Researcher: The target is a GrxA family glutaredoxin: MKVVIYGKDQCVFCKRAKQLVEERDVDNEYIDIIETGLGKEGLEKIVGGPVTSVPQIFVDDVHVGGYTDLVSYLNKPNKPEVEE

The starting antibody Fv is: VH: EVQLVESGGGLVQPGGSLRLSCAASGFTFSDYDMNWVRQAPGKGLEWVGEILKGTPMPTTHYAESVKGRFTISRDDSKNSLYLQMNSLKTEDTAVYYCARDDQNDDFDDNRARGLDPWGQGTTVTVSS VL: DIVMTQTPLSLSVTPGQPASISCKSSQSLLLGNGYAVLNWVLQKPGQSPQRLIYEMSKRDSGVPDRFSGSGSGTDFTLKISRVEAEDVGVYYCMQYLYSVTFGQGTKLEIK

The two are predicted to dock like this:
């Protein structure tokens, strides 16, 4: 599992998302959309729609949403589908 | 007017249980993370835990001192926050405050302004 | 957990004189552009806590301009330029970057 966090410098929830993935020992990448020059427009292309909040977070290339969505995603139990 | 009102405090013996409520008004309760903070007599403020916004299963986090004994829940349809306290200890004696996390994650106006407002508190006394 | 250390724990001030309260965090609280995720909170006698300052230096609505907050990433100061009688109470610094934590409080009294 790899988490990609798109965020910006003045974003508490971006820092919280980064901290969360570090606490869970999850492979992750943090991309500052201002420092990289990606900007809001670039992020909208990556998300495939309007961006109204930060961070914008992907898990294994799937857009899960923002910080609250990441918390919910990481707290969901994985159920084995093996039935004999 | 944005307002939080706690209730449910009282006297309880060690090992007992108590459920606190916090009634919210004047804002869209479902849009906000909520917190419990306590203050032992003559002592400072101590964070108890938080419950995040979101459905159907809002996430909770707790201070280590209460983890496993306290449970925070919310009912967005009733604009209410709850604290279920089990296995109470004398060191849980405190005034319990609910507080709103005054934040938003909006792209153009991203802010976190800390806790505001605070309720008036409800007193829990754990004593033999 | 981020530890918040407040000094002094008690102040006794003559009315009209300045007061200064220091707070140190065990980790940086900075956002970009120099703002930090720090509240100053006042608890007046017999009252619940109330927010005074957010983002290190921004006064909440209705807070007099004699209150000012400043700091760095780990060192923060609340100043009251001229203490008045209604300023008595306990002042807490509070971080809200990762799991809320409070300083020990500073009791302000009038001499």
């Amino acid at each position: 599992m790899k988490v990609v966090i798109y965020g910006k410098d003045q974003c508490v929830f971006c820092k919280r998302a980064k901290q969360l993935v570090e606490e869970r020992d999850v492979d992750n990448e943090y991309i500052d959309i201002i420092e990289t020059g990606l900007g809001k427009e670039g992020l909208e292309k990556i998300v495939g729609g309007p961006v109204t909040s930060v961070p914008q977070i992907f898990v294994d290339d799937v857009h899960v949403g923002g910080y609250t969505d990441l918390v919910s995603y990481l707290n969901k139990p994985n159920k084995p589908e093996v039935e004999e | 007017e944005v307002q939080l009102v706690e209730s449910g405090g009282g006297l309880v013996q060690p090992g007992g249980s108590l459920r606190l409520s916090c009634a919210a008004s004047g804002f869209t309760f479902s849009d906000y993370d909520m917190n419990w903070v306590r203050q032992a007599p003559g002592k400072g403020l101590e964070w108890v835990g938080e419950i995040l916004k979101g459905t159907p299963m809002p996430t909770t986090h707790y201070a280590e001192s209460v983890k496993g004994r306290f449970t925070i829940s919310r009912d967005d349809s009733k604009n209410s926050l709850y604290l279920q306290m089990n296995s109470l200890k004398t060191e849980d004696t405190a005034v319990y405050y609910c507080a709103r996390d005054d934040q938003n994650d909006d792209f153009d106006d991203n802010r976190a302004r800390g806790l505001d407002p605070w309720g008036q508190g409800t007193t829990v006394t754990v004593s033999s | 957990d981020i530890v918040m250390t407040q000094t002094p724990l008690s102040l006794s001030v003559t009315p009209g004189q300045p007061a200064s309260i220091s707070c140190k965090s065990s980790q940086s609280l900075l956002l970009g552009n120099g703002y930090a995720v720090l509240n100053w909170v006042l608890q007046k006698p017999g009252q619940s806590p109330q927010r005074l300052i957010y983002e290190m230096s921004k006064r909440d609505s209705g807070v007099p301009d004699r209150f000012s907050g400043s700091g760095s990433g780990t060192d923060f100061t609340l100043k009251i330029s001229r203490v008045e009688a209604e300023d008595v109470g306990v002042y807490y610094c509070m971080q809200y970057l990762y799991s809320v934590t409070f300083g020990q409080g500073t009791k302000l009294e009038i001499k």

What does the site look like?

Modeller: All structures and binding outcomes here are computed, not measured. H: and L: mark the antibody's heavy and light chains, each numbered sequentially, and target residues have no prefix.

The light chain meets the target's Asp9–Cys11 loop and the helix bearing Val12, Phe13, Lys15, Arg16 and Gln19. CDR-H3 reaches across to Ile33, Lys40 and the Val51–Val54 loop, while CDR-H2 rests against Val71. Each variant is built on the best design so far, the reference, and compared with it.

Researcher: What does H:p.Asn110His/L:p.Leu30Val do?

Modeller: Predicted binding is essentially unchanged, so the reference stays. In CDR-H3, H:His110 keeps the packing against Cys11 and Val54 and adds a hydrogen bond to the Gln10 backbone. In CDR-L1, L:Val30 loses a backbone hydrogen bond to Lys15. Gain and loss may cancel.

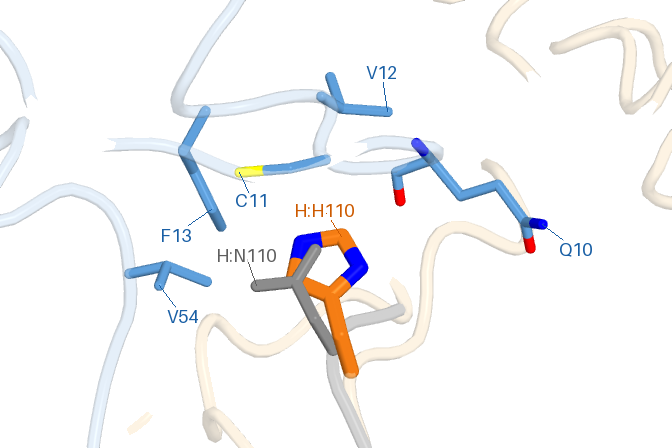
H:p.Asn110His is shown with the old side chain gray, the new one orange, and target residues, including Gln10, Cys11 and Val54, blue. Dashes in these pictures mark polar contacts in a single prediction; the text goes by what most predictions agree on, which may be fewer bonds.

Researcher: And H:p.Asp106Glu/H:p.Asp108Gly/L:p.Tyr98Asn?

Modeller: It comes out far behind in the prediction. Originally, H:Asp106 grazes Thr52 and Ser53, H:Asp108 forms a salt bridge with Lys40, and L:Tyr98 lies against Arg16 and Gln19. The variant cannot be placed reliably, so blaming the lost charge or ring is only an inference.

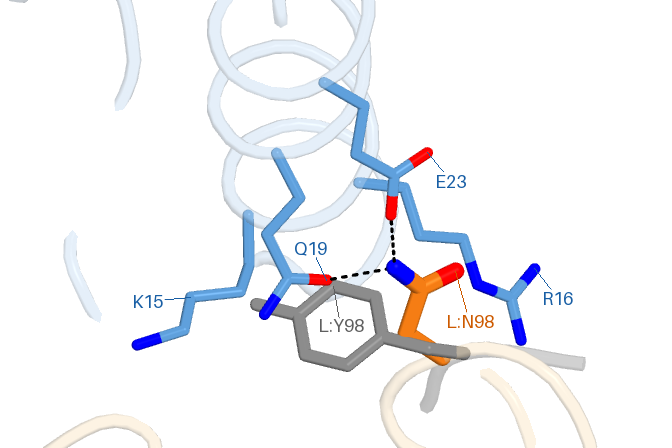
L:p.Tyr98Asn is shown with Lys15, Arg16, Gln19 and Glu23.

Researcher: What about H:p.Thr59Ile/H:p.Phe107Ser/L:p.Gly32Trp?

Modeller: This is computed to be strongly unfavorable, again without a dependable structure. H:Phe107 normally nestles among Ile33, Lys40 and Val51–Val54, a space serine probably cannot fill. Isoleucine also lacks the hydroxyl of H:Thr59, which bonds to Asn75, and tryptophan may crowd the backbone pairing of L:Gly32 with Asp9.

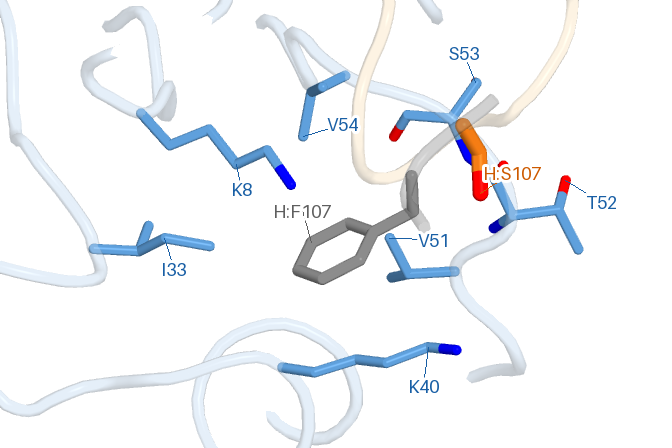
H:p.Phe107Ser is overlaid on the earlier pose, beside Ile33, Lys40 and Val51–Val54.

Researcher: How does H:p.Leu52Tyr/H:p.Met57Ser/H:p.Gln103Ile fare?

Modeller: It is predicted to strengthen binding greatly and becomes the reference. In CDR-H2, H:Tyr52 trades Val71 for Phe13, Tyr67 and Thr68, and hydrogen-bonds to Arg16. H:Ile103 gives up glutamine's bond to Arg16 but covers Val12 as well as Phe13. H:Ser57, like the methionine, makes no lasting contact. Better coverage of this largely nonpolar patch may explain the gain, though no edit is isolated.

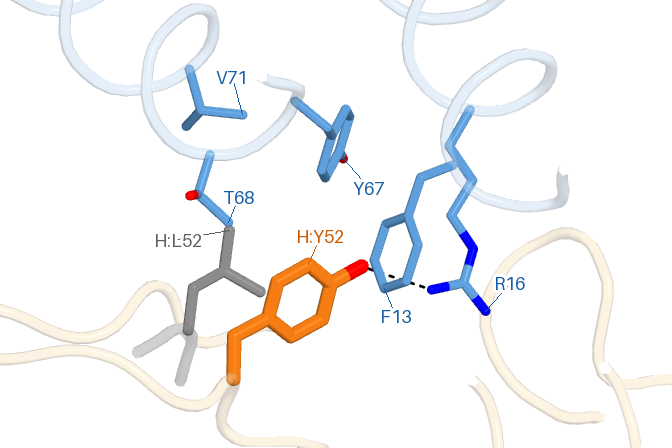
H:p.Leu52Tyr is shown with Phe13, Arg16, Tyr67, Thr68 and Val71.

Researcher: And H:p.Tyr52Leu/L:p.Leu30Gln/L:p.Tyr98Phe?

Modeller: That comes out behind in the prediction. H:Leu52 returns to Val71, L:Gln30 loses the backbone bond to Lys15, and neighboring CDR-L1 contacts with Asp9 and Gln10 disappear. L:Phe98 preserves tyrosine's packing, so the cost probably lies with the other edits.

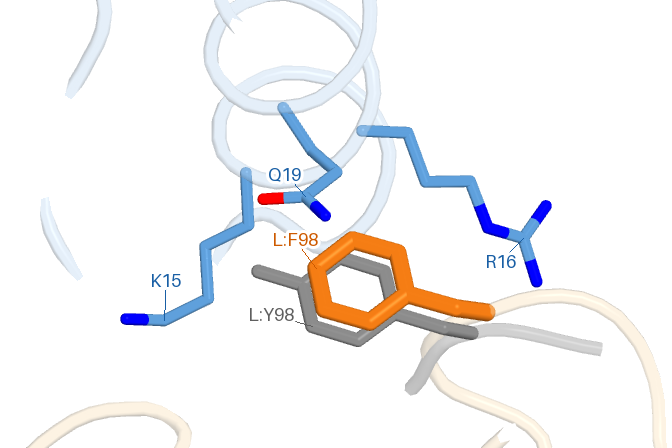
L:p.Tyr98Phe is shown with Lys15, Arg16 and Gln19.

Researcher: What happens with H:p.Thr55Leu/H:p.Asp108Glu?

Modeller: The pair is computed to be favorable and is carried forward. Neither edit's own contacts explain why: H:Leu55 stays off the target, and H:Glu108 only brushes Lys40, losing the salt bridge. Nearby, however, H:Asp105 gains hydrogen bonds to the Val12 and Phe13 backbone. Exposed amides at the start of a helix suit a carboxylate, so the benefit may be indirect.

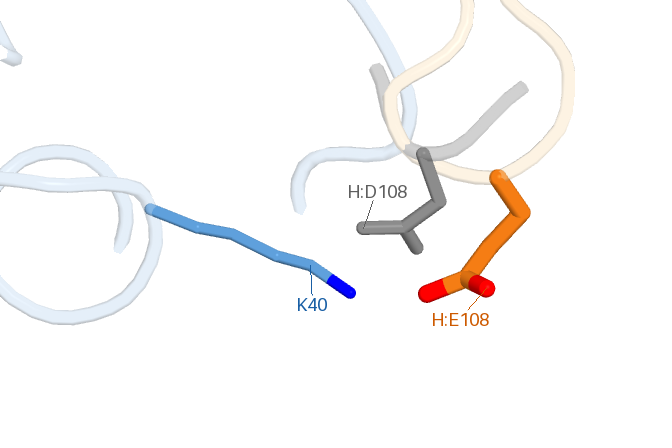
H:p.Asp108Glu is shown with Lys40.

Researcher: What about H:p.Ala112Tyr alone?

Modeller: It comes out ahead in the prediction and becomes the reference. Alanine at this CDR-H3 position hardly reaches Val12, whereas tyrosine lies against Gln10 and Val12 and hydrogen-bonds to the Gln10 backbone. A large ring with a polar tip apparently outweighs the hydrogen bonds lost at H:Asn110 and between H:Asp105 and Val54.

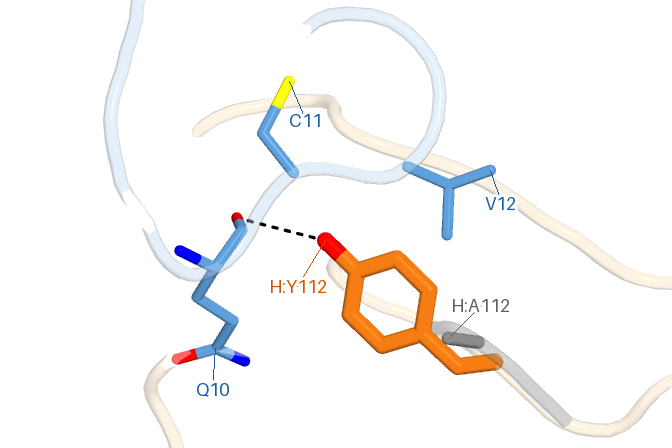
H:p.Ala112Tyr is shown with Gln10, Cys11 and Val12.

Researcher: And L:p.Tyr98Phe by itself?

Modeller: It is computed to be about neutral and is not kept. This CDR-L3 ring still meets Arg16 and Gln19 and adds Lys15, suggesting the hydroxyl is dispensable.

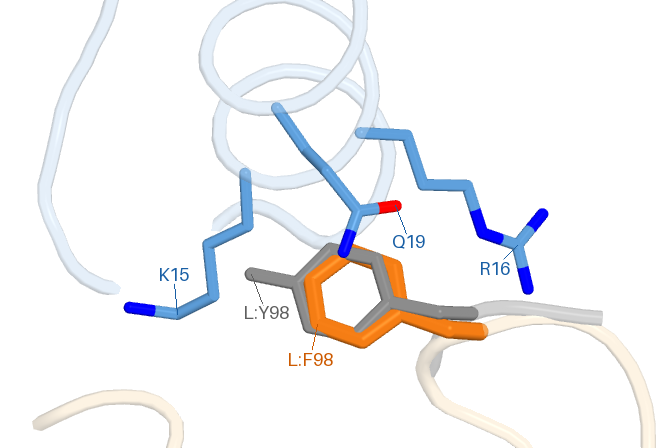
L:p.Tyr98Phe appears beside Lys15, Arg16 and Gln19.

Researcher: How about H:p.Tyr112Val/L:p.Leu97Thr/L:p.Tyr98Lys?

Modeller: These edits are predicted to weaken binding sharply. H:Val112 loses the bond to Gln10, L:Thr97 loses Val12, and L:Lys98 leaves Arg16 and Gln19 for a salt bridge with Glu23. The new charge pair seems a poor exchange for those contacts.

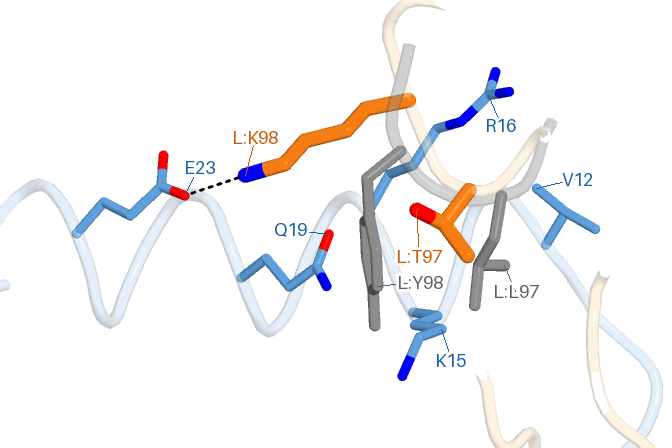
L:p.Leu97Thr/L:p.Tyr98Lys is shown with Val12, Lys15, Arg16, Gln19 and Glu23.

Researcher: What does H:p.Ile103Phe/L:p.Asn33Ser do?

Modeller: It falls far behind in the prediction. H:Phe103 contacts Phe13 instead of Val12, and L:Ser33 swaps packing against Gln10 for a backbone hydrogen bond. H:Asp105 loses its bonds to the helix, perhaps because the bulkier ring displaces CDR-H3.

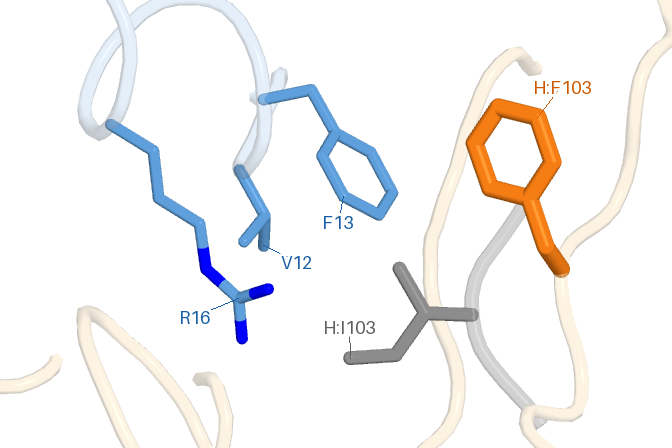
H:p.Ile103Phe is shown with Val12, Phe13 and Arg16.

Researcher: And H:p.Asn110Tyr/L:p.Tyr96Glu?

Modeller: The combination is computed to be unfavorable. H:Tyr110 hydrogen-bonds to Lys8 instead of Gln10, while L:Glu96 keeps the backbone bond to Arg16 without gaining a salt bridge. These contacts do not clearly explain the decline.

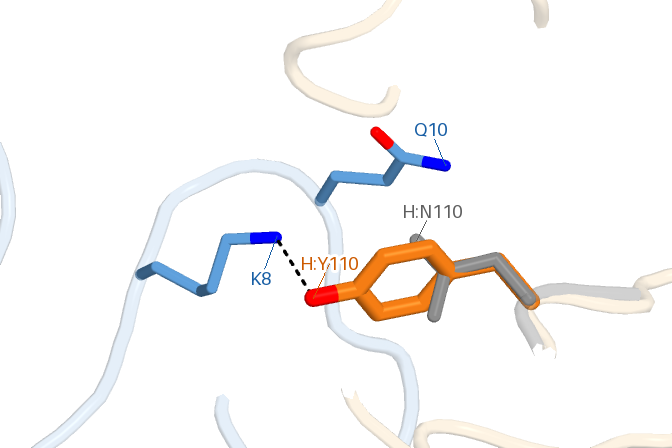
H:p.Asn110Tyr is shown with Lys8 and Gln10.

Researcher: What about H:p.Tyr52Leu/H:p.Glu108Asp?

Modeller: The prediction is about level, and the reference stays. This time H:Leu52 holds Phe13, Tyr67 and Thr68. Tyrosine's bond to Arg16 goes, but H:Glu50 forms a salt bridge there, possibly compensating. H:Asp108, like glutamate, only skims Lys40. Covering the patch may matter more than having tyrosine itself.

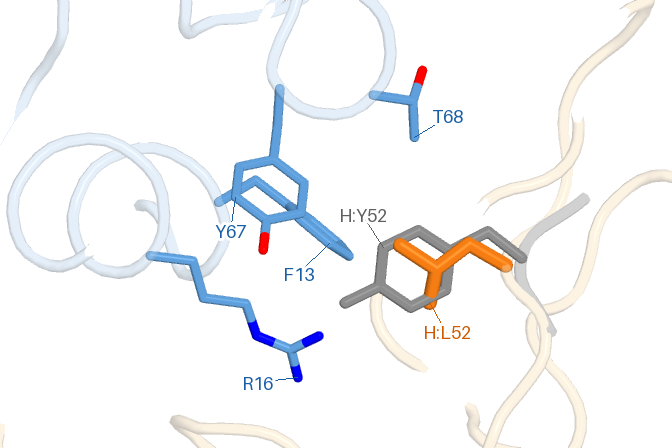
H:p.Tyr52Leu is shown with Phe13, Arg16, Tyr67 and Thr68.

Researcher: How does H:p.Asp33Leu/H:p.Tyr52Phe/H:p.Phe107Ile fare?

Modeller: It is predicted to weaken binding greatly. H:Leu33 in CDR-H1 makes fuller contact with Phe13, H:Phe52 loses the Arg16 bond, and H:Ile107 keeps phenylalanine's partners. H:Asp105 again loses its helix bonds, which may contribute, but the responsible edit is unclear.

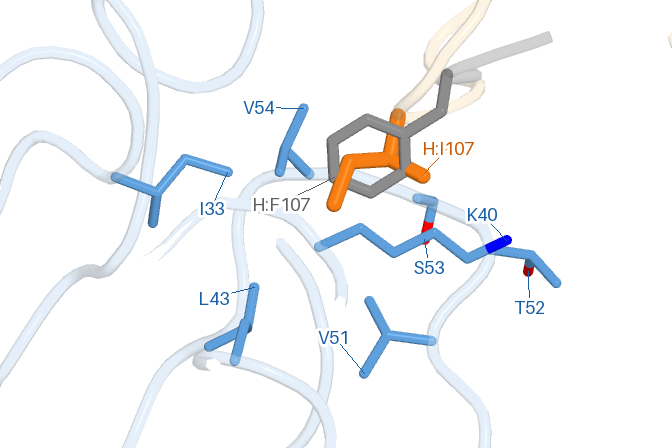
H:p.Phe107Ile is shown with Ile33, Lys40, Leu43 and Val51–Val54.

Researcher: And H:p.Asp105Leu/L:p.Tyr96Leu/L:p.Tyr98Trp?

Modeller: This variant is computed to be strongly unfavorable. H:Leu105 touches Phe13, but its side chain cannot accept the helix's hydrogen bonds, a likely cost. L:Leu96 retains its backbone bond to Arg16, while L:Trp98 shifts from Arg16 to Lys15, and H:Tyr52 loses Phe13 and Arg16.

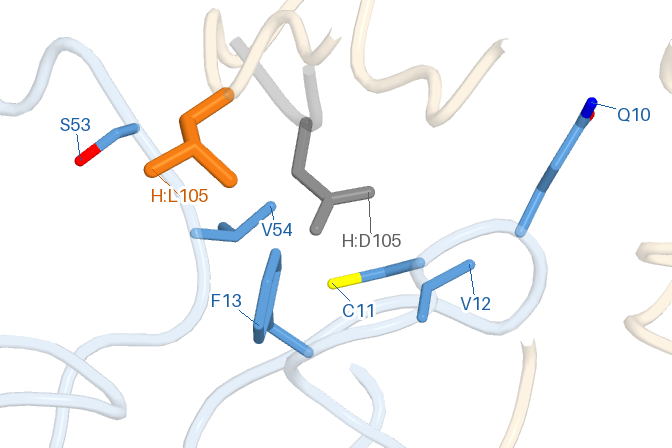
H:p.Asp105Leu is shown with Cys11, Val12, Phe13 and neighboring residues.

Researcher: What happens with L:p.Leu31Met/L:p.Leu97Phe?

Modeller: The prediction puts it far behind. Both leucines rest against Val12 and Lys15. L:Met31 adds Gln10, but L:Phe97 loses Val12, and the framework residue H:His61 loses Tyr67. Leucine's shape may fit better, though these changes hardly explain so large a drop.

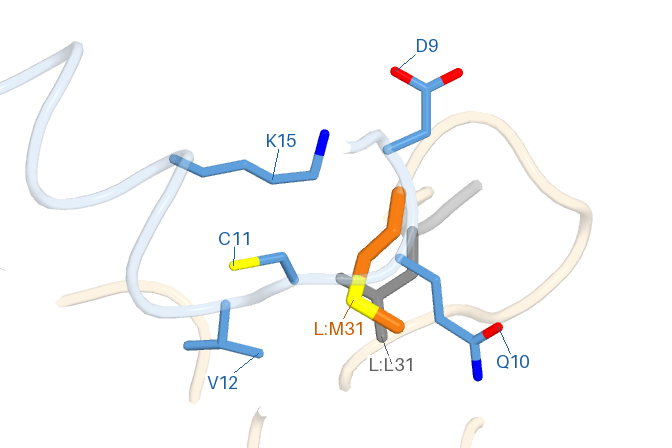
L:p.Leu31Met is shown with Asp9–Val12 and Lys15.

Researcher: And H:p.Asp105Ile/H:p.Asn110Thr/L:p.Gln27Phe?

Modeller: Binding is predicted to weaken sharply. H:Ile105 leaves the helix and merely grazes Thr52, while H:Thr110 and the unedited H:Tyr112 lose their bonds to Gln10. L:Phe27, like glutamine, has no stable contact. Losing the aspartate is again a plausible cause, though it is never edited alone.

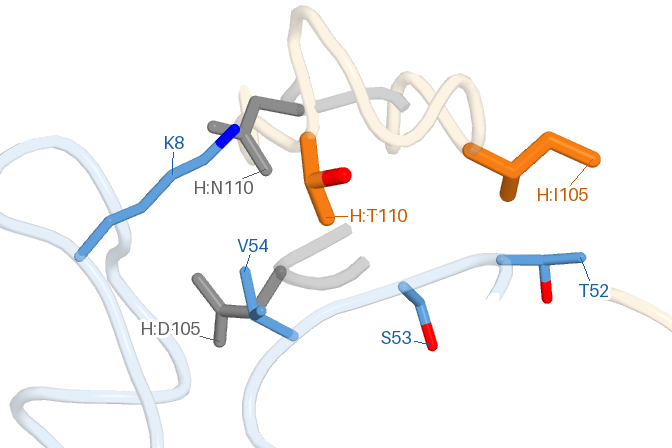
H:p.Asp105Ile/H:p.Asn110Thr is shown with Lys8 and Thr52–Val54, with the old binder overlaid on the new pose.

Researcher: Which design is best overall?

Modeller: The one carrying H:p.Leu52Tyr/H:p.Thr55Leu/H:p.Met57Ser/H:p.Gln103Ile/H:p.Asp108Glu/H:p.Ala112Tyr. It comes out far ahead of the start in the prediction, with a confidently modelled interface.

Its sequence is: VH: EVQLVESGGGLVQPGGSLRLSCAASGFTFSDYDMNWVRQAPGKGLEWVGEIYKGLPSPTTHYAESVKGRFTISRDDSKNSLYLQMNSLKTEDTAVYYCARDDINDDFEDNRYRGLDPWGQGTTVTVSS VL: DIVMTQTPLSLSVTPGQPASISCKSSQSLLLGNGYAVLNWVLQKPGQSPQRLIYEMSKRDSGVPDRFSGSGSGTDFTLKISRVEAEDVGVYYCMQYLYSVTFGQGTKLEIK

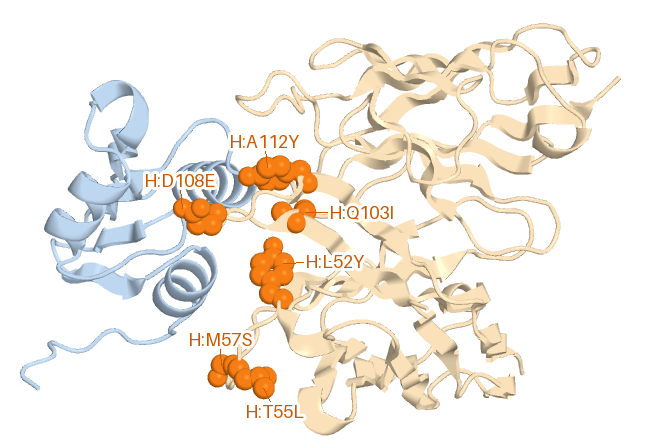
The final complex shows the target in pale blue, the binder in pale orange, and side chains that differ from the start as orange spheres.

Researcher: What does this target want from a binder?

Modeller: The predictions favor nonpolar packing around Val12 and Phe13, combined with hydrogen bonds to the target's backbone. H:Tyr112, reaching Gln10 and Val12, has the most direct support. Combined edits suggest a carboxylate at H:Asp105 for the helix start, an aromatic at H:Phe107 between Ile33, Lys40 and Thr52–Val54, and branched aliphatics at H:Ile103, L:Leu31 and L:Leu97 around Val12.

H:Tyr52 covers Phe13, Tyr67 and Thr68, where leucine can sometimes serve, and L:Tyr98 supplies a ring against Arg16 and Gln19, where phenylalanine does about as well. The predictions disfavor variants that make H:Asp105 hydrophobic, shrink H:Phe107, enlarge H:Ile103 or L:Leu97, or replace the L:Tyr98 ring with a small polar or charged side chain.